Client: The site includes a glutamate on a strand, contacted by a tyrosine that my nanobody tucks among hydrophobic side chains. The target is an ABM domain-containing protein from Marasmiaceae, possibly just one domain of it: MATLPETIKYVKGKFILIATVTAKEGKADELQKHLAAVREVANSSQEPGTLTYRTARGFGEESNKFVVVEEYENPAVLAHHASSAQYLALKESGVAAEISIALFDEFQ

The starting nanobody is: QVQLVESGGGLVQAGGSLRLSCAASGSTSSIDAMGWYRQAPGKQREVVATSVDDDRIKYADSVKGRFTISRDNDKNTVDLQMNNLKPEDTADYYCRADDLRRIYVDPGYWGQGTQVTVSS

Co-folded model of the target and the binder:
């Protein structure tokens, strides 16, 4: 049950989103394939406002855990990102047990 | 549950204009983002424009300067003003709505679509 923080409603411009995803038992390899497919479309010309989309998998006993580092021009772009067929397929696959989401304003 | 109903499609000559409208009904208080997507025959559905409000909008590069998205939060509508239409704009146009807080949980809502045909 991974809702975004309330602050998403008030973000005006560019922001970083970090998602931590834990796979269901025995589903980590399938989760990795879905995340790779979403990453491919997120980094494509189909999503020009998705500025960063990187995926990583935990080592060893953390190999059922994944991190996705995301950056968007503004919250309207996040809505576009979530509409892709690849993202819908990930949601429908049911391979994720837990999702944790945090938002960040990048500093210089 | 949210239902989305599009209207305003039709046949228009190149260079012409159309205005699409999408009305949301049902449990709409949590809807934060609305947008327009299109699908031409044999092609993948693509974004046209998305909006959270007047300050948070994204257009596809192919429609910038020609199309304008606008929302009326009191009426729960999102419109798409399409100017200087081209044959390449011919497609089924779909409205979509999302609750941003639940975007990782919910699949979002789609309308049934409205057809736009731009003749040369």
């Amino acid at each position: 049950m991974a809702t975004l923080p309330e602050t998403i409603k008030y973000v005006k411009g560019k922001f970083i989103l970090i998602a931590t995803v834990t796979a269901k038992e025995g589903k980590a390899d399938e989760l990795q394939k879905h995340l790779a497919a979403v990453r491919e479309v997120a980094n494509s010309s189909q999503e020009p406002g998705t500025l960063t989309y990187r995926t990583a998998r935990g080592f060893g006993e953390e190999s059922n855990k994944f991190v996705v580092v995301e950056e968007y021009e503004n919250p309207a772009v996040l809505a576009h990102h979530a509409s892709s067929a690849q993202y819908l397929a990930l949601k429908e696959s049911g391979v994720a047990a837990e999702i944790s989401i945090a938002l960040f304003d990048e500093f210089q | 549950q949210v239902q989305l109903v599009e209207s305003g499609g039709g046949l228009v000559q190149a260079g012409g204009s159309l205005r699409l409208s999408c009305a949301a009904s049902g449990s709409t208080s949590s809807i934060d983002a609305m947008g327009w997507y299109r699908q031409a025959p044999g092609k993948q559905r693509e974004v046209v424009a998305t909006s959270v409000d007047d300050d948070r909008i994204k257009y596809a590069d192919s429609v910038k300067g020609r199309f304008t998205i606008s929302r009326d939060n009191d009426k729960n509508t999102v419109d798409l003003q399409m100017n200087n239409l081209k044959p390449e704009d011919t497609a089924d146009y779909y409205c979509r709505a999302d609750d941003l807080r639940r975007i990782y949980v919910d699949p979002g809502y789609w309308g049934q679509g409205t057809q736009v045909t731009v003749s040369s």

Consultant: That is the target's Glu70, hydrogen-bonded to the nanobody's Tyr104, numbering each chain sequentially rather than by an antibody scheme. Nearby, CDR2 and framework residues meet the target's helix from Pro75 to Ser83, while CDR3 also reaches its N-terminal stretch. Every structure and outcome here is a computed prediction, and none comes from an assay.

Client: With that nanobody as the baseline, what do p.Arg101Leu and p.Ile103Leu do together?

Consultant: Both lie in CDR3. Arg101 forms a salt bridge with the target's Glu6, touches Lys9 and hydrogen-bonds to Leu4's backbone; Ile103 rests against the target's Leu78, Ala79 and Ala82. The pair is expected to help and becomes the baseline. Leu103 keeps those partners, while Leu101 gives up the salt bridge but retains the backbone pairing with Leu4 and contact with Glu6 and Lys9. Removing a positive charge beside Lys9 may be useful, though neither mutation is isolated.

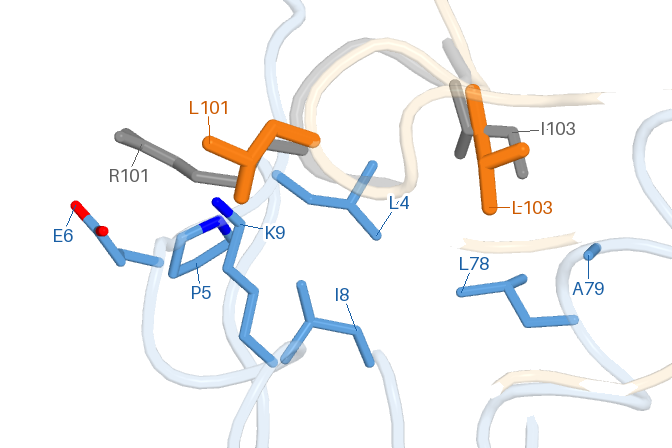
The mutations p.Arg101Leu and p.Ile103Leu appear near the target's Leu4, Glu6, Lys9 and Ala79, with old side chains gray, new ones orange and target residues blue. Only one of the repeated predictions is pictured each time, with dashes for its possible hydrogen bonds; the discussion ignores those that don't recur across predictions.

Client: What about p.Asp32Tyr with p.Leu100Phe?

Consultant: Asp32, in CDR1, grazes the target's Lys9, and Leu100, in CDR3, leans on its Ile8. This mutant is predicted to destabilize the complex severely. No reliable binding arrangement emerges; the rings may be too bulky, or Asp32's negative charge may be missed.

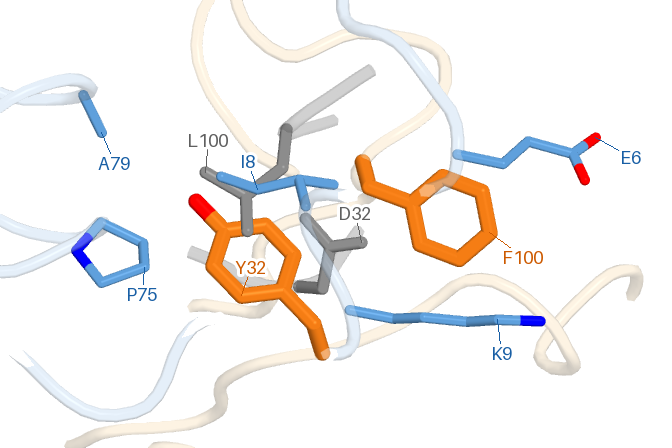
Here p.Asp32Tyr and p.Leu100Phe are shown with the target's Ile8, Lys9 and Pro75.

Client: And p.Ala33Val alone?

Consultant: Ala33, in CDR1, only just reaches the target's Ala79. Little change is expected, so the baseline stays. Valine makes fuller contact with Ala79, but the nanobody's Tyr104 loses the target's Leu17, and such shifts may cancel.

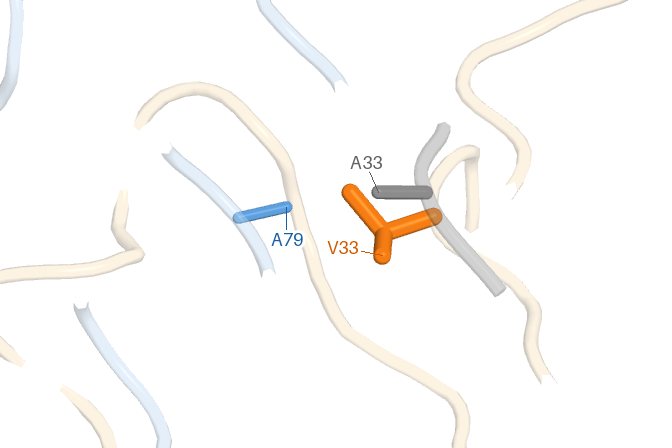
This view shows p.Ala33Val beside the target's Ala79.

Client: How does p.Asp32Gly fare with p.Ser51Val?

Consultant: Asp32 skims the target's Lys9, and Ser51, in CDR2, skims its Ala76. The combination is expected to hurt badly, leaving the nanobody's placement uncertain. Such faint contacts don't explain it; altered loop shapes might.

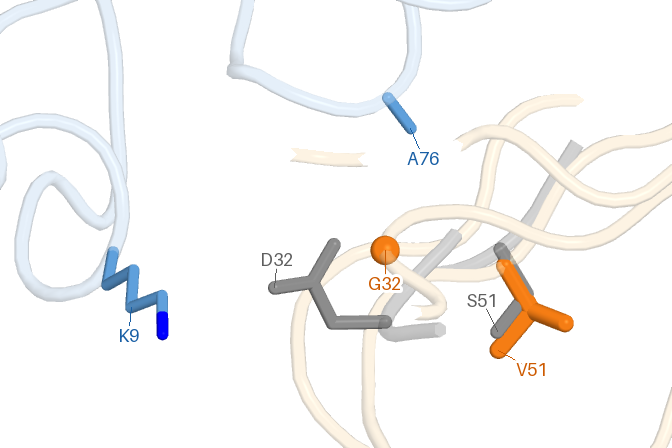
Laid onto the baseline's pose, p.Asp32Gly and p.Ser51Val appear with the target's Lys9 and Ala76.

Client: Suppose we combine p.Thr50Tyr and p.Asp98Glu.

Consultant: Thr50, in CDR2, sits against the target's Ala76, while Asp98, in CDR3, brushes its Ala79. Together they are predicted to destabilize the complex. Both new side chains contact Ala79, and the nanobody's Tyr104 loses the target's Leu78. Larger residues may crowd this helix, and its alanine offers glutamate no charged partner.

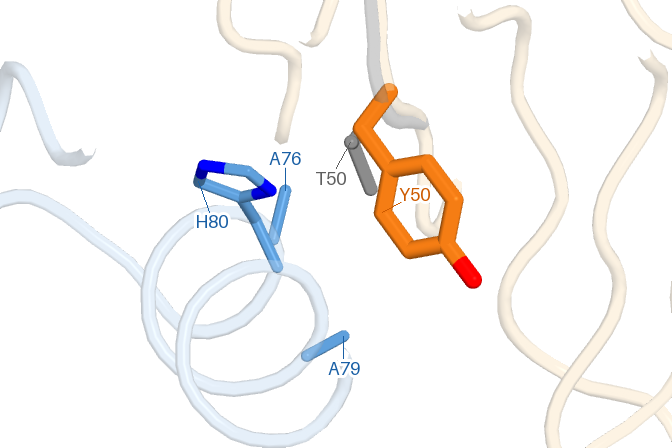
The close-up shows p.Thr50Tyr with the target's Ala76, Ala79 and His80.

Client: What happens with p.Thr50Trp and p.Arg56Met?

Consultant: Thr50 touches the target's Ala76. Arg56, also in CDR2, hydrogen-bonds to the target's backbone at Lys9 and Val11 and lies against Lys12 and Pro75. The mutant is expected to hurt greatly. Trp50 still meets Ala76, and Met56 still meets Lys12 and Pro75, but methionine's side chain cannot donate those hydrogen bonds. Their loss, tryptophan's bulk or both could be responsible.

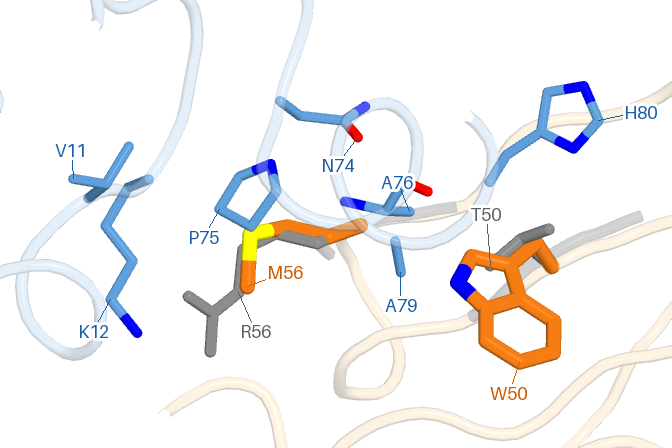
Around p.Thr50Trp and p.Arg56Met are the target's Val11, Lys12, Pro75 and Ala76.

Client: What does p.Asp98Ala do?

Consultant: Asp98 has only its glancing contact with the target's Ala79. This mutation is predicted to stabilize the complex and joins the baseline. Ala98 has no lasting contact with the target, but the nanobody's Arg96 gains a hydrogen bond to Ala79's backbone, and its Leu100 reaches the target's Pro75, although a few other contacts lapse. Removing a carboxylate from a nonpolar patch plausibly lets CDR3 settle better and frees Arg96 for the target.

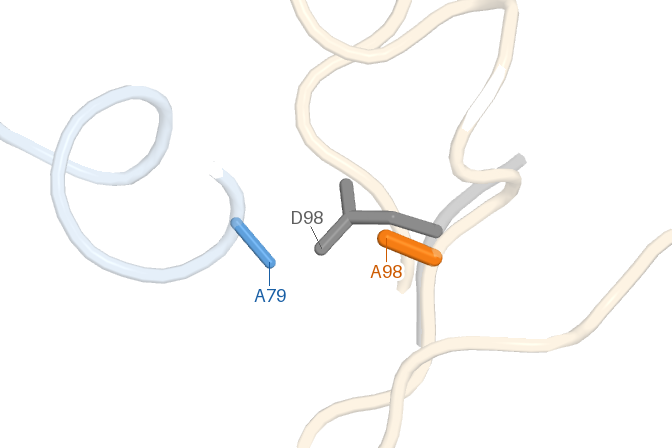
Here p.Asp98Ala is drawn near the target's Ala79.

Client: How about p.Leu100Ile with p.Tyr104Phe?

Consultant: Leu100 now touches the target's Ile8 and Pro75. Tyr104, in CDR3, nestles among the target's Leu4, Leu78, His81, Ala82, Tyr87 and Ile101, bonding to Glu70 through its hydroxyl and to Tyr87 through its backbone. The prediction is essentially unchanged, and the baseline stands. Ile100 keeps only Ile8; Phe104 loses the Glu70 bond but retains the pocket and adds the target's Leu17. The hydroxyl therefore seems dispensable.

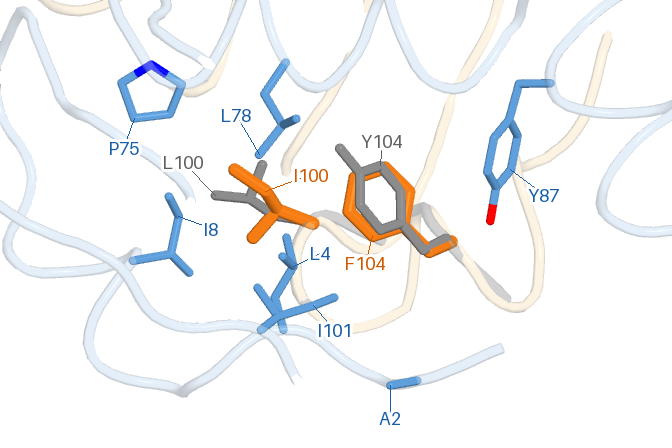
The mutations p.Leu100Ile and p.Tyr104Phe appear with the target's Leu4, Ile8, Leu78 and Tyr87.

Client: And p.Leu100Tyr with p.Tyr104Ile?

Consultant: Again Leu100 starts against the target's Ile8 and Pro75, and Tyr104 in its pocket. Severe destabilization is predicted, with no dependable placement. Both mutants with a ring at position 100 fare poorly, suggesting limited room, though each carries another mutation.

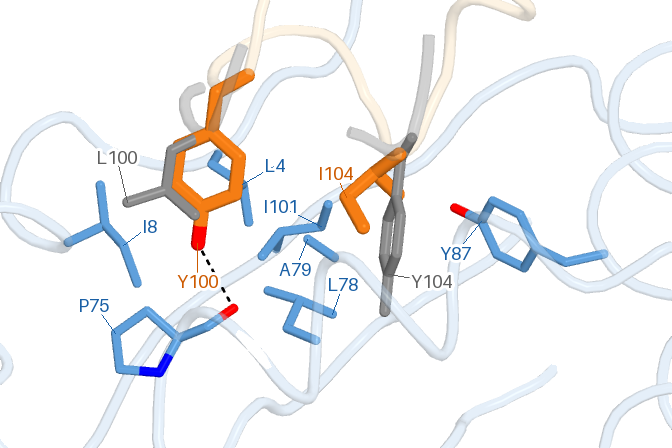
This view places p.Leu100Tyr and p.Tyr104Ile among the target's Leu4, Ile8, Pro75 and Tyr87.

Client: What about p.Arg96Leu by itself?

Consultant: Arg96, at the base of CDR3, hydrogen-bonds to the target's Ala79 backbone and touches Ser83. Replacing it is expected to hurt badly, and the model finds no convincing fit. Leucine has neither arginine's reach nor its side-chain donors, so it probably removes an anchor on the helix.

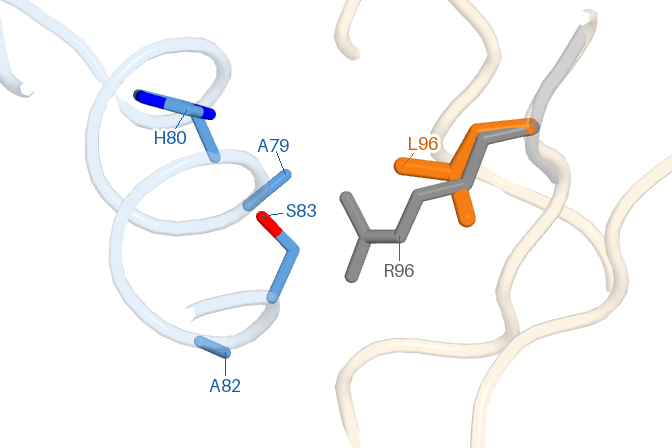
Overlaid on the baseline's pose, p.Arg96Leu is shown with the target's Ala79, His80 and Ser83.

Client: How do p.Ile57Val and p.Tyr104Val compare with the baseline?

Consultant: Ile57, in CDR2, bonds through its backbone to the target's Asn74, and Tyr104 fills the pocket by Glu70. The pair is expected to make little difference and is not carried forward. Both valines keep their backbone bonds, to the target's Asn74 and Tyr87 respectively, but the pocket contacts vanish. New hydrogen bonds, from the nanobody's Thr50 to the target's Ala76 and from its Leu103 to Tyr87, may compensate.

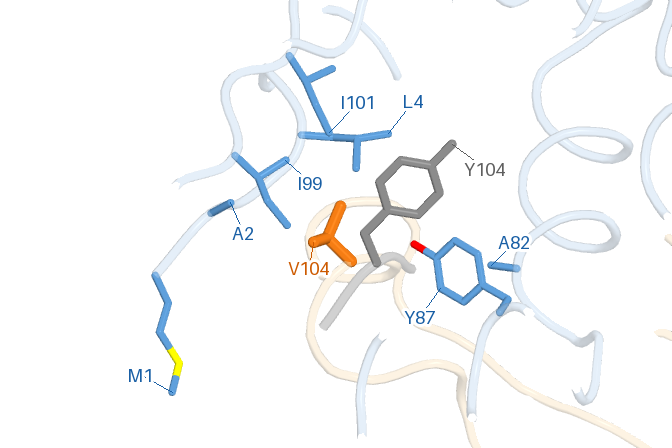
The close-up shows p.Tyr104Val with the target's Leu4, Ala82, Tyr87 and Ile101.

Client: What if p.Ile57Val comes with p.Arg56Gly?

Consultant: Ile57 bonds to the target's Asn74, while Arg56 holds its backbone at Lys9 and Val11. This mutant is predicted to destabilize the complex greatly, and its position cannot be trusted. Since Val57 is tolerated in the previous mutant, suspicion falls on glycine, which removes arginine's bonds and may loosen CDR2.

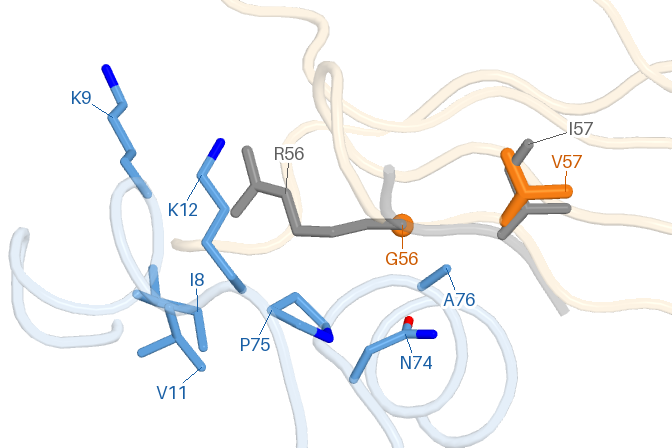
Placed on the baseline's pose, p.Arg56Gly and p.Ile57Val appear with the target's Lys9, Val11 and Asn74.

Client: And p.Ala33Val with p.Leu103Ile?

Consultant: Ala33 grazes the target's Ala79, and Leu103 covers its Leu78, Ala79 and Ala82. These mutations are expected to help, and both enter the baseline. Val33 presses against Ala79, while Ile103, the original residue restored, trades the target's Leu78 for Leu4. The branched side chains may fit this nonpolar surface more snugly. Val33 alone is neutral on an earlier baseline, so the gain could come from Ile103 or from the combination.

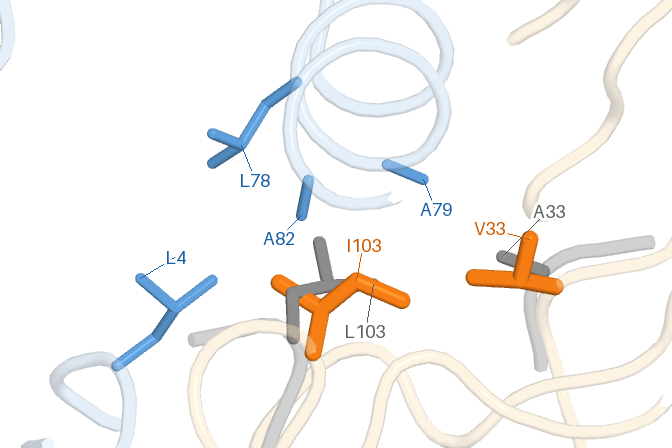
Here p.Ala33Val and p.Leu103Ile are drawn with the target's Leu4, Leu78, Ala79 and Ala82.

Client: What do p.Arg56Lys and p.Arg96Gly do?

Consultant: Both arginines bond to the target's backbone, Arg56 now at Ile8 and Val11, Arg96 at Ala79. The mutant is expected to hurt severely and yields no credible arrangement. Lysine keeps the charge without arginine's spread of donors, but losing Arg96 could suffice, so lysine's effect is unresolved.

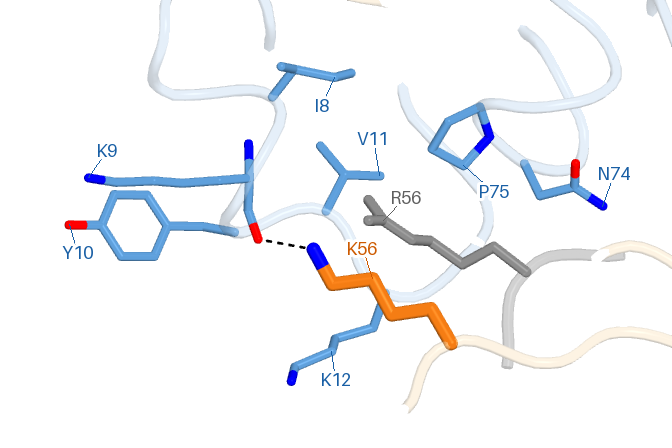
This view shows p.Arg56Lys near the target's Ile8, Val11, Lys12 and Pro75.

Client: What about p.Arg102Gln?

Consultant: Arg102, in CDR3, brushes the target's Thr3. The predicted effect is neutral, leaving the baseline in place. Glutamine makes the same faint contact, suggesting that the charge contributes little.

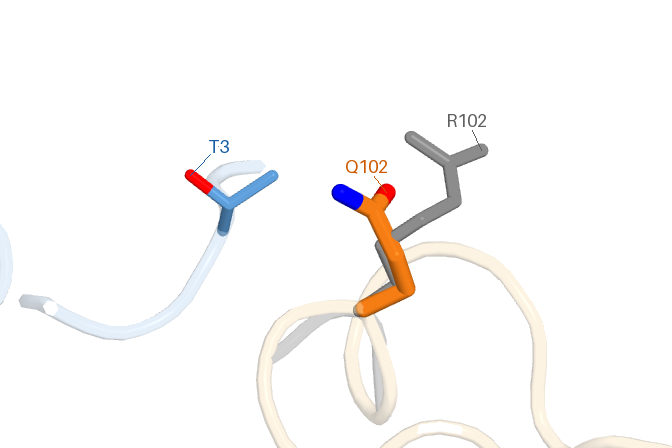
The mutation p.Arg102Gln appears beside the target's Thr3.

Client: How does p.Arg96Asp do with p.Tyr104Ile?

Consultant: Arg96 holds the target's Ala79 backbone, and Tyr104 occupies the pocket. A large destabilization is predicted. Asp96 merely skims the target's Ser83, while Ile104 keeps only the target's Leu4 and Ile101 and the bond to Tyr87. The framework's Tyr37 and Gln44 also lose their bonds to the target's His80 and Gln46. Given valine's tolerance at 104, losing Arg96 is the likelier cause.

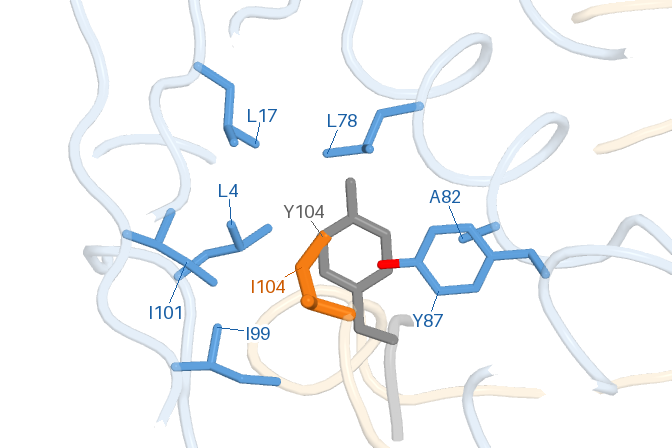
Around p.Tyr104Ile are the target's Leu4, Leu78, Tyr87 and Ile101.

Client: And p.Arg102Tyr with p.Pro107Trp?

Consultant: Arg102 grazes the target's Thr3, and Pro107, also in CDR3, rests on its Leu88. The pair is expected to hurt greatly. Each new ring contacts the same partner, yet those framework bonds to the target's His80 and Gln46 disappear again. Added bulk or the loss of proline's rigidity may shift the nanobody.

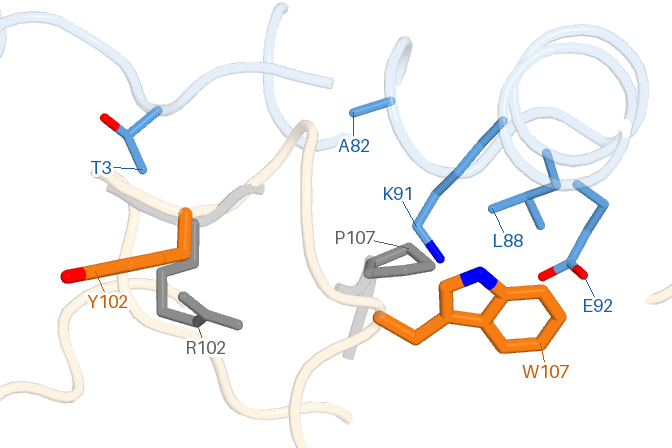
The close-up shows p.Arg102Tyr and p.Pro107Trp with the target's Thr3, Leu88 and Lys91.

Client: Which design comes out best overall?

Consultant: The baseline carrying p.Ala33Val, p.Asp98Ala and p.Arg101Leu, with Ile103 restored. It is predicted to stabilize the complex greatly relative to the start, and its interface is modelled confidently: QVQLVESGGGLVQAGGSLRLSCAASGSTSSIDVMGWYRQAPGKQREVVATSVDDDRIKYADSVKGRFTISRDNDKNTVDLQMNNLKPEDTADYYCRAADLLRIYVDPGYWGQGTQVTVSS

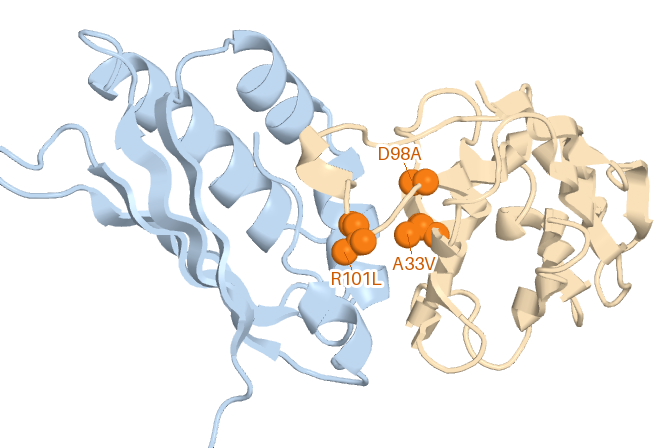
The whole final complex is shown with the target pale blue, the nanobody pale orange and side chains that differ from the start as orange spheres.

Client: So what does this target want from a binder?

Consultant: The predictions favor arginines that reach the target's backbone, with compact nonpolar side chains between them. On the nanobody, keep Arg96 for the target's Ala79 and probably Arg56 for its Ile8 and Val11, although position 56 never changes alone. Val33, Leu100, Leu101 and Ile103 suit the target's surface around Leu4, Ile8, Ala79 and Ala82, and position 98 does best small and uncharged.

The nanobody's Tyr104 fills the pocket, but phenylalanine and even valine appear tolerable there, and position 102 accepts glutamine. The best model also keeps Lys58 paired with the target's Glu73, and the framework's Tyr37 and Gln44 with its His80 and Gln46, though none of these is mutated.

Above all, the predictions argue against replacing Arg96. On the weaker evidence of paired mutations, they also discourage replacing Arg56, Asp32 or Pro107, and putting aromatic rings at positions 50 or 100.